Scientist: The target is the chaperone protein TorD from Vibrio, with this sequence: MQELKAFNEKRSEIYWWFSSLFAKELTVADLEQYQSPEIRSFLSGLGENPSLKPAIDRVVDALNRQIDREDGQLELSADFCDLFLKSDKESALPYASMYIGTTGLLHDKPANEMDALLEKHSVAVEKGLNEPADHIAIELDLLGNLIIRSNELEQEPHFEAALAEQEAFIRQHILSWGPKFSAKCQTLDKFGFYSAVVSLLVAFLELDCQYLKGE

The starting design is a 93-residue minibinder: NKSILYGALRVKKLLELRQRRGGGNGDDDENIKKIIEEEKEEYDKVKDEYDVDEEEVEEIIEELEELAKDVDDDEDLKESLKELIEILKELLN

Predicted structure:
């Protein structure tokens, strides 16, 4: 139980880290941290897993190439905007509705389902993040909350039910569209930092679902 | 339904990037115009069903009006932005 709770703390931190990368552009201060030994060691640790290593290598390669950019923060902010904020034709819009919805518009059924889940679990969206509830950053934030709250459960059947809920949430609400989102990012992201992050996210979610299923 | 407000926020962020770069280019400006057209279509479909936070709408109108001052180099974009601002003002009725 103690080891399971410690692992859940690490899982929630990783999902919240992913959430932060999709929630907003990186500042100059953020970019300095990504060149720090601490963050580079964290990425290296994730890359020890063979399932994650190809995506980690691409993230690290992009971070190394980022050093050589003349207006690095501006250029990476432009990559974010180009990849995530333009029209559906020009961008990989980071909302489930755009991949598994039926209208071709934001606020389709996946967004309504996420609104209901946020309400059910009493999770508030950060005020500065004015996005539909099926935005990838919001889905990952909710997942992190589900994970850390499961550590408050003392009885084994309740804890096991919470883990099953996490797997179901990942499969139904994130992996249902995550691979399509990743494929579109790979075709559109010329620099390759954000597409590498999305590839890493999908690989991590798949690995996590194997863990949650008991495989 | 918060759909039109999120589109306006995307336009705001793209205009902020445009300003930081010292002006626009043809491809990026066309994308902003496309987003505005999508928001106009969304508004026309659901305009009687909006429940909006008036303070949020007022804030984004002010921000878009300020950003619009720097769009003199593309008259079509400037006109599209005025149309978006007018739609947002109608939400305050």
């Amino acid at each position: 139980m103690q080891e399971l709770k410690a692992f859940n703390e690490k899982r929630s931190e990783i999902y919240w880290w992913f959430s932060s990368l999709f929630a907003k552009e990186l500042t100059v201060a953020d970019l300095e941290q990504y060149q720090s030994p601490e963050i580079r060691s964290f990425l290296s640790g994730l890359g020890e897993n063979p399932s994650l290593k190809p995506a980690i290598d691409r993230v690290v390669d992009a971070l190394n190439r980022q050093i050589d950019r003349e207006d690095g923060q501006l250029e990476l902010s432009a990559d974010f905007c180009d990849l995530f904020l333009k029209s559906d034709k020009e961008s990989a819009l980071p909302y489930a509705s755009m991949y598994i919805g039926t209208t071709g518009l934001l606020h389709d059924k996946p967004a309504n389902e996420m609104d209901a889940l946020l309400e059910k679990h009493s999770v508030a969206v950060e005020k500065g993040l004015n996005e539909p509830a099926d935005h990838i950053a919001i889905e990952l934030d909710l997942l992190g909350n589900l994970i850390i709250r499961s550590n408050e459960l003392e009885q084994e059947p309740h804890f096991e039910a919470a883990l099953a809920e996490q797997e179901a949430f990942i499969r139904q609400h994130i992996l249902s569209w995550g691979p399509k989102f990743s494929a579109k990012c790979q075709t559109l992201d010329k620099f390759g930092f954000y597409s590498a992050v999305v590839s890493l996210l999908v690989a991590f979610l798949e690995l996590d679902c194997q863990y949650l299923k008991g495989e | 339904n918060k759909s039109i407000l999120y589109g306006a926020l995307r336009v705001k962020k793209l205009l902020e990037l445009r300003q930081r770069r010292g002006g626009g280019n043809g491809d990026d400006d066309e994308n902003i115009k496309k987003i505005i057209e999508e928001e106009k279509e969304e508004y026309d479909k659901v305009k009687d069903e909006y429940d909006v936070d008036e303070e949020e709408v007022e804030e984004i109108i002010e921000e878009l009006e300020e950003l619009a001052k720097d769009v003199d180099d593309d008259e079509d974009l400037k006109e599209s932005l005025k149309e978006l601002i007018e739609i947002l003002k109608e939400l305050l009725n």

Colleague: All structures and binding outcomes here are computed predictions, not measurements.

Scientist: Do the binder mutations S3Q and D28L together strengthen binding to the target?

Colleague: Yes, predicted binding strengthens, and this variant becomes the template, the design that new mutations build on. In binder helix 1, S3 touches target H107 and makes a backbone hydrogen bond with it. Q3 instead rests against target L105 and hydrogen-bonds to the L106 backbone. In helix 2, D28 forms a salt bridge with target K86 but sits near the negative target D82. L28 makes no lasting contact, and binder D27 takes over the bridge. Relieving that repulsion may help, though neither mutation can be credited alone.

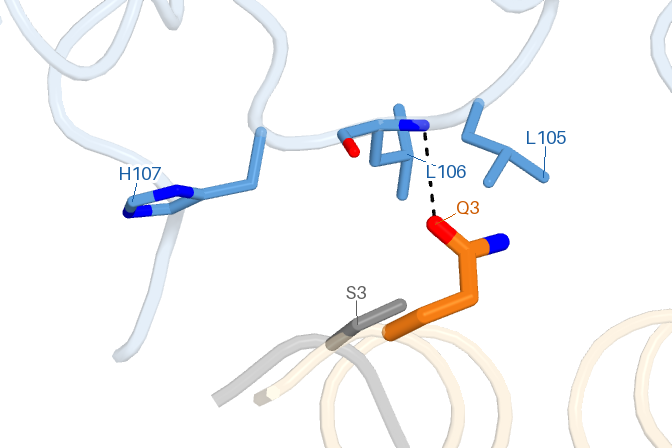
Binder mutation S3Q, with the old side chain gray, the new one orange, and target L105, L106 and H107 blue. Only one of the repeated predictions is pictured each time, with dashes for its possible hydrogen bonds; a bond that most other predictions lack is treated as absent in the text.

Scientist: Would R21H leave the binder binding any differently from the template?

Colleague: Yes, more weakly in the prediction, so R21 stays. Both side chains touch target L74 from helix 1, but the variant loses the salt bridge between binder D27 and target K86. The cost may therefore be indirect.

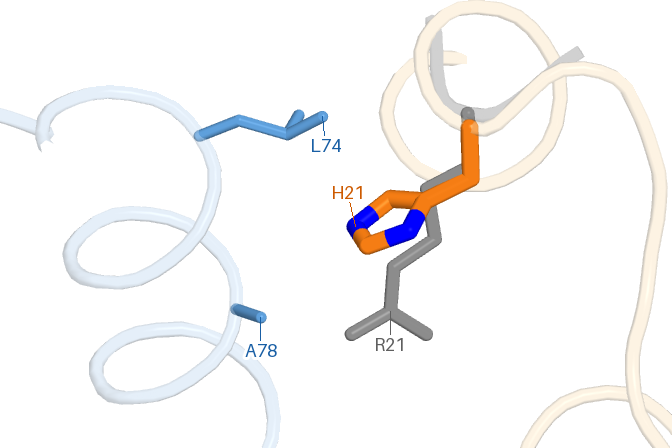
Binder mutation R21H beside target L74 and A78.

Scientist: Which direction does affinity move with Y6R?

Colleague: Sharply downward, as modelled. Y6, in binder helix 1, nestles against the target loop residues H107, N130, E131 and P132. With arginine, the binder has no reliable placement. Target E131 offers an opposite charge, but a flexible, charged chain seems a poor substitute for the broad aromatic ring.

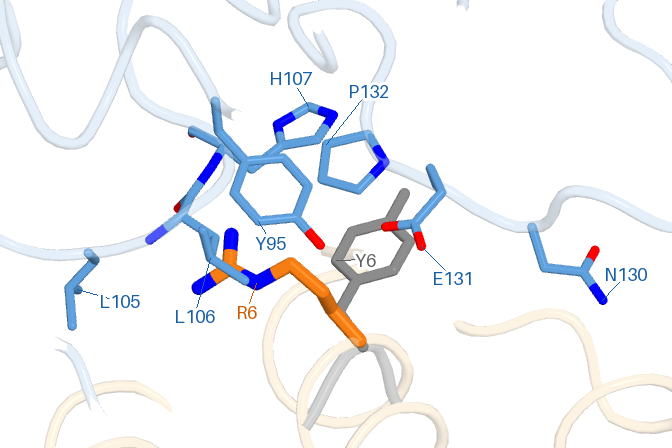
Binder mutation Y6R, overlaid on the template's pose, near target H107, N130, E131 and P132.

Scientist: Does pairing Q3F with I35Q strengthen binding?

Colleague: No, predicted binding gets much weaker, and the binder's position becomes uncertain. Phenylalanine cannot make a side-chain hydrogen bond to the target L106 backbone, while glutamine puts a polar group where I35, in helix 2, leans on target K86 and S87. Either change could be responsible.

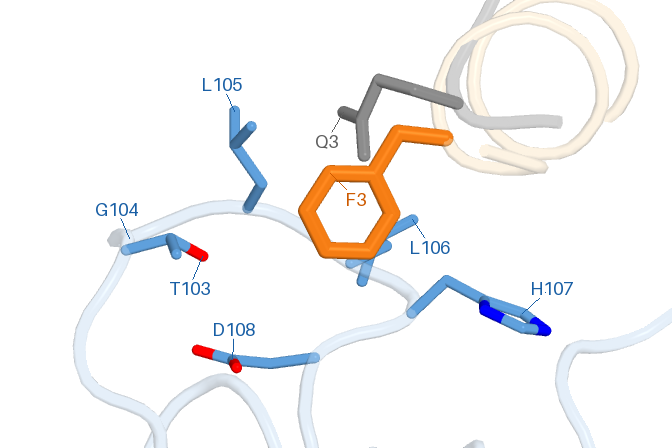
Binder mutation Q3F, overlaid on the template's pose, near target L105, L106 and H107.

Scientist: Would Q3S with L14Y make any difference?

Colleague: Yes, the variant is expected to bind far more weakly, and no convincing complex emerges. Q3S removes the glutamine that meets target L105 and L106. L14, in binder helix 1, lies against target L85, where a bulkier tyrosine may not fit. The starting design docks with serine at position 3, so L14Y is the likelier cause, though the pair doesn't isolate it.

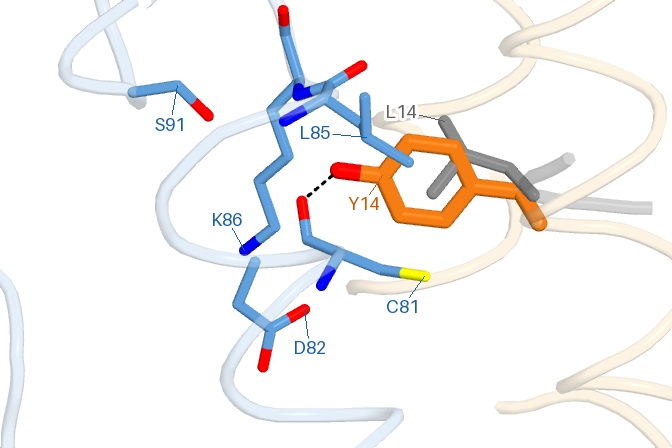
Binder mutation L14Y beside target C81, D82, L85 and K86.

Scientist: Which way does affinity go with R10K?

Colleague: Predicted affinity falls steeply. From helix 1, binder R10 hydrogen-bonds to the backbone of target L85 and K86 and presses against L85, at the end of a target helix. Lysine keeps the charge, yet the variant cannot be placed with confidence. The site probably needs arginine's flat guanidinium group, which can donate hydrogen bonds in several directions.

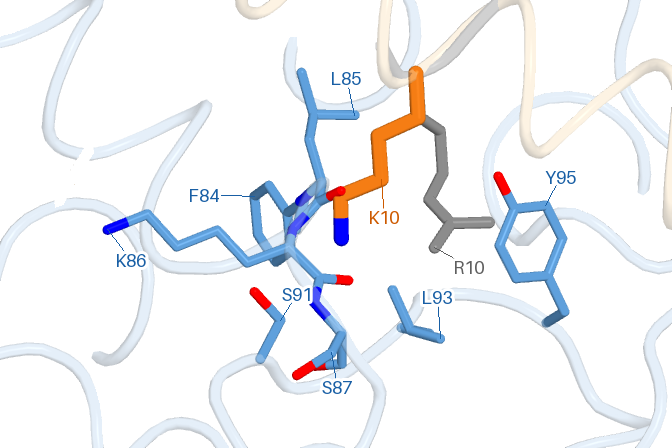
Binder mutation R10K, overlaid on the template's pose, near target F84, L85, K86 and L93.

Scientist: Does E38P strengthen binding?

Colleague: No, computed binding is far weaker, with no dependable docking arrangement. Binder E38 only grazes target S87 and D88, so its contacts hardly explain that. It sits in helix 2, however, and proline lacks the backbone hydrogen a helix relies on, so the mutation may distort the binder itself.

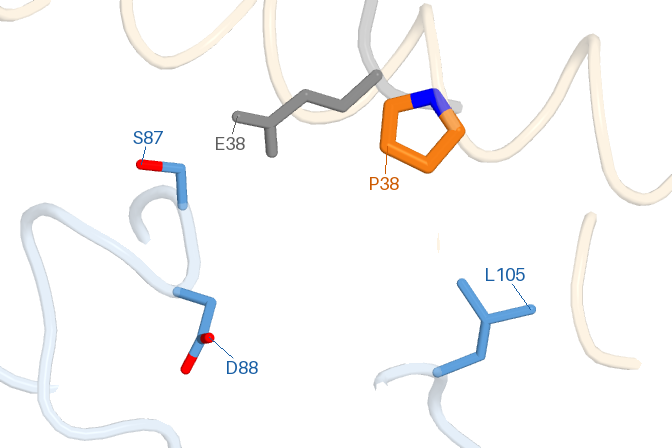
Binder mutation E38P beside target S87, D88 and L105.

Scientist: Would Y6I bind any differently from the template?

Colleague: Yes, much more weakly, according to the prediction, and where it sits is unclear. Isoleucine is hydrophobic, but short and branched, and probably cannot span the target surface from H107 to P132 as tyrosine does. Hydrophobicity alone seems insufficient here.

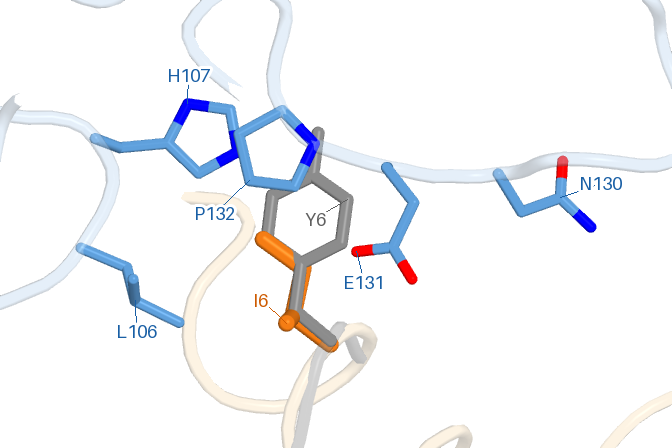
Binder mutation Y6I near target H107, N130, E131 and P132.

Scientist: Where does affinity move with L9D and L17F together?

Colleague: Upward in the prediction, and this variant becomes the template. Both positions are in binder helix 1. L17 touches target A78 and C81, while F17 also reaches L74 and S77, covering more of that target helix. D9 keeps the contact L9 has with target N130 but brings a negative charge near target E131, and binder R10 stops resting against target L85. The ring's wider coverage plausibly outweighs those drawbacks, although the mutations' effects aren't separated.

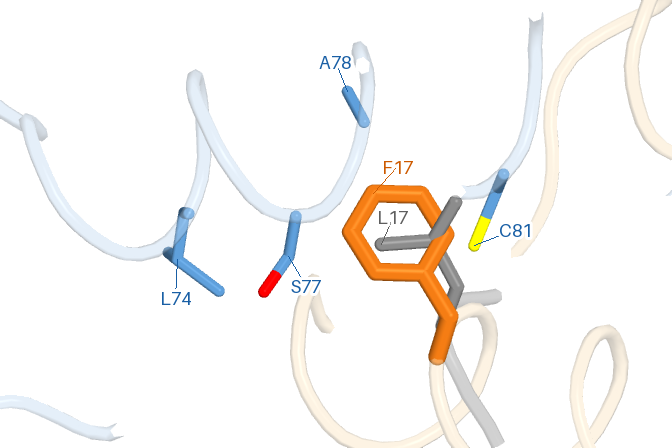
Binder mutation L17F beside target L74, S77, A78 and C81.

Scientist: Does combining Y6L and R20K strengthen binding?

Colleague: No, modelled binding weakens greatly, leaving no trustworthy pose. Leucine removes the ring that lies against the target loops around H107 and P132. Lysine shortens binder residue 20, in helix 1, whose arginine forms a salt bridge with target E25. The other replacements of Y6 suggest that losing tyrosine could be enough, so the effect of R20K remains unknown.

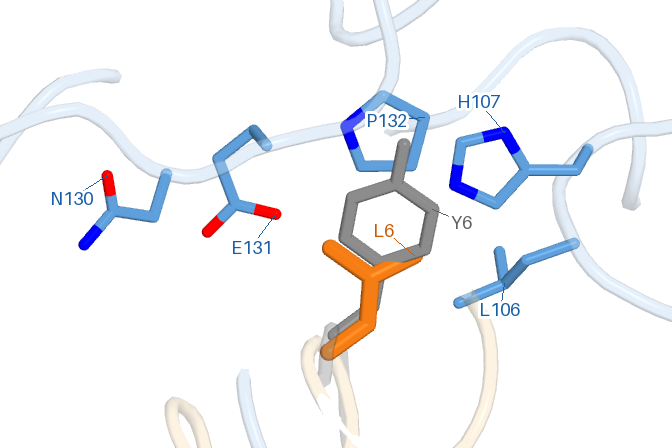
Binder mutation Y6L near target H107, N130, E131 and P132.

Scientist: Would I35L change how well the binder binds?

Colleague: Yes, it is predicted to bind more strongly, and L35 joins the template. I35 sits against target K86, whereas L35 only brushes target L85, K86 and S87. The gains appear elsewhere: binder Y6 hydrogen-bonds to target H107, binder R10 regains its packing against target L85, and binder E38 hydrogen-bonds to target S87. Leucine suits helices better than isoleucine, and its different shape may let the surrounding interface settle.

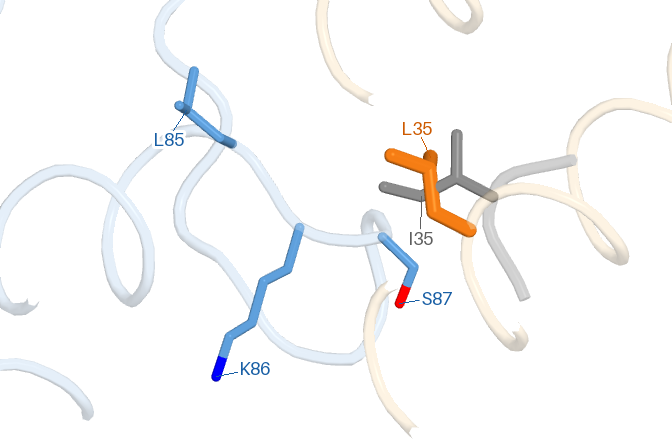
Binder mutation I35L beside target L85, K86 and S87.

Scientist: Which direction does R20L take affinity?

Colleague: Far downward, as computed, and the binder has no well-defined position. Leucine cannot replace the salt bridge from binder R20 to target E25, which suggests that this charge pair is an important anchor.

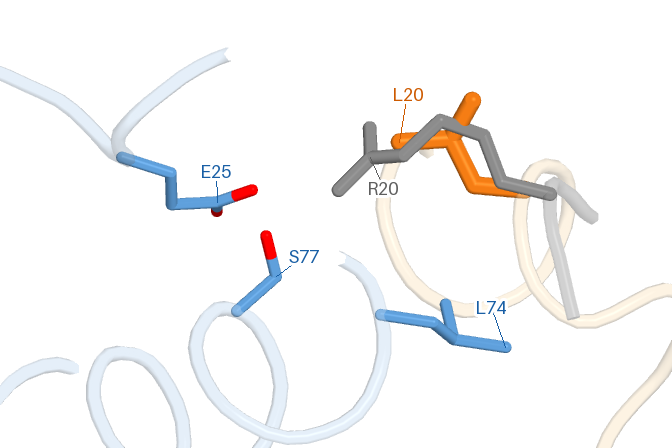
Binder mutation R20L near target E25, L74 and S77.

Scientist: Do K2E and Q3E strengthen binding?

Colleague: No, predicted binding gets much weaker, and the contacts don't explain it. Binder residue 2, in a loop, has no stable target contact either way. E3 keeps the interactions of Q3 with target L105 and the L106 backbone and adds packing against L106, while binder D9 gains a hydrogen bond to target N130. The added negative charge may be unfavorable, but that is a guess.

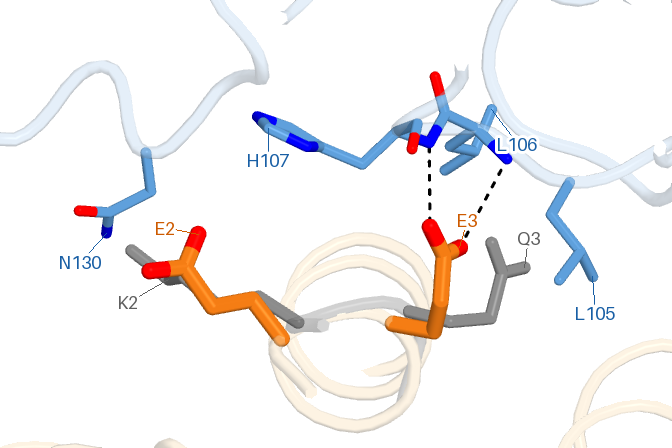
Binder mutations Q3E and K2E with target L105, L106, H107 and N130.

Scientist: Would N31S leave binding any different?

Colleague: Yes, modelled binding is stronger, so S31 enters the template. In helix 2, N31 simply lies against target K86. The smaller serine keeps that contact and hydrogen-bonds to target K86 and E90, and binder L14 now touches K86 too. Binder K34 trades its salt bridge with target E90 for packing, and binder E38 loses its bond to target S87. The new interactions apparently more than compensate.

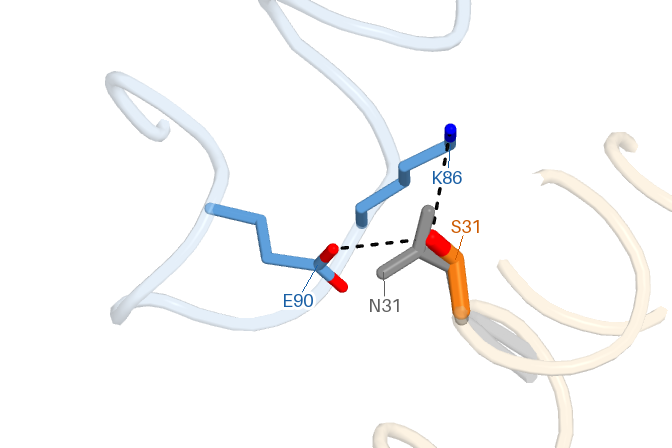
Binder mutation N31S beside target K86 and E90.

Scientist: Which way does affinity move with R21Q?

Colleague: Predicted affinity essentially stays put, and the template keeps R21. The arginine now only skims target L74. Glutamine makes fuller contact there, while binder K34 loses its packing against target E90. A positive charge seems unnecessary at position 21, although the histidine variant suggests that the side chain still matters.

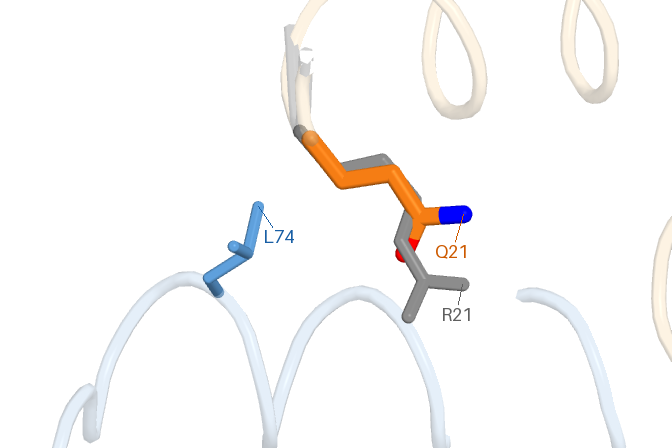
Binder mutation R21Q beside target L74.

Scientist: Does R10F with F17S strengthen binding?

Colleague: No, binding is expected to be far weaker, with no credible placement on the target. In the template, R10 hydrogen-bonds to the target L85 backbone and lies against L85 and L93, and a phenylalanine side chain cannot supply that bond. Serine is too small to cover the target helix from L74 to C81 as F17 does. Both losses could contribute.

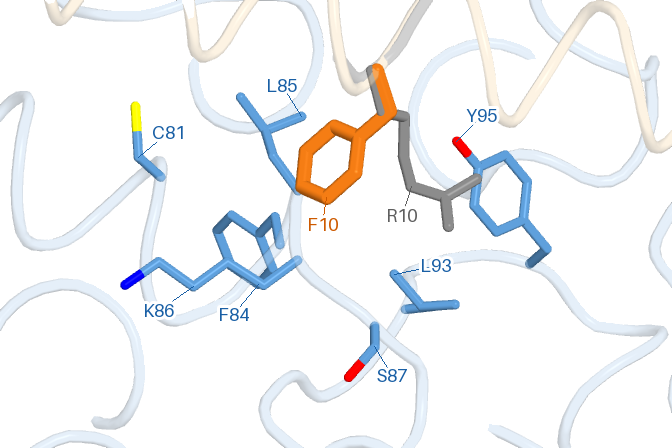
Binder mutation R10F, overlaid on the template's pose, near target F84, L85, K86 and L93.

Scientist: Which design comes out best overall?

Colleague: The one carrying S3Q, L9D, L17F, D28L, N31S and I35L. It is predicted to bind far better than the starting design, with a confidently modelled interface. Its sequence is: NKQILYGADRVKKLLEFRQRRGGGNGDLDESIKKLIEEEKEEYDKVKDEYDVDEEEVEEIIEELEELAKDVDDDEDLKESLKELIEILKELLN

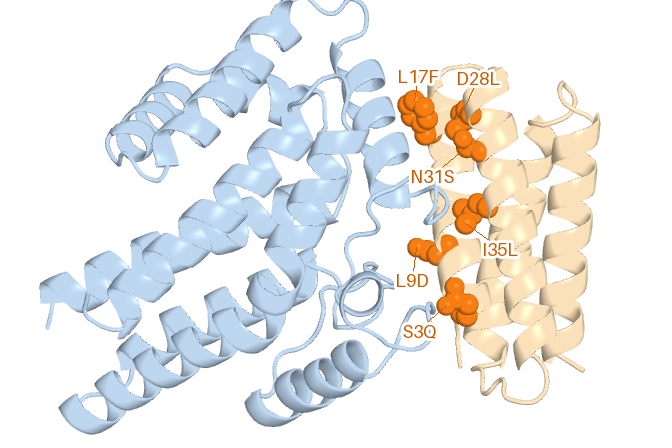
The whole final complex, with the target pale blue, the binder pale orange, and side chains that differ from the start as orange spheres.

Scientist: What does this target want from a binder?

Colleague: The predictions favor an interface carried mainly by binder helix 1: tyrosine at 6 against target H107, E131 and P132, arginine at 10 for the target L85 backbone, and arginine at 20 to pair with target E25. They also favor glutamine at 3 for the target L106 backbone, leucine at 14 against target L85, and phenylalanine at 17 along the target helix from L74 to C81, though that evidence comes from paired mutations. Binder K13 adds a salt bridge to target E131, but its importance is untested.

On helix 2, they favor a small hydrogen-bonding serine at 31 near target K86 and E90, leucine at 35, and possibly an uncharged residue at 28 near target D82. They argue against replacing binder Y6 with arginine or an aliphatic residue, swapping R10 even for lysine, and putting leucine at 20, histidine at 21, proline at 38, or glutamates at both 2 and 3.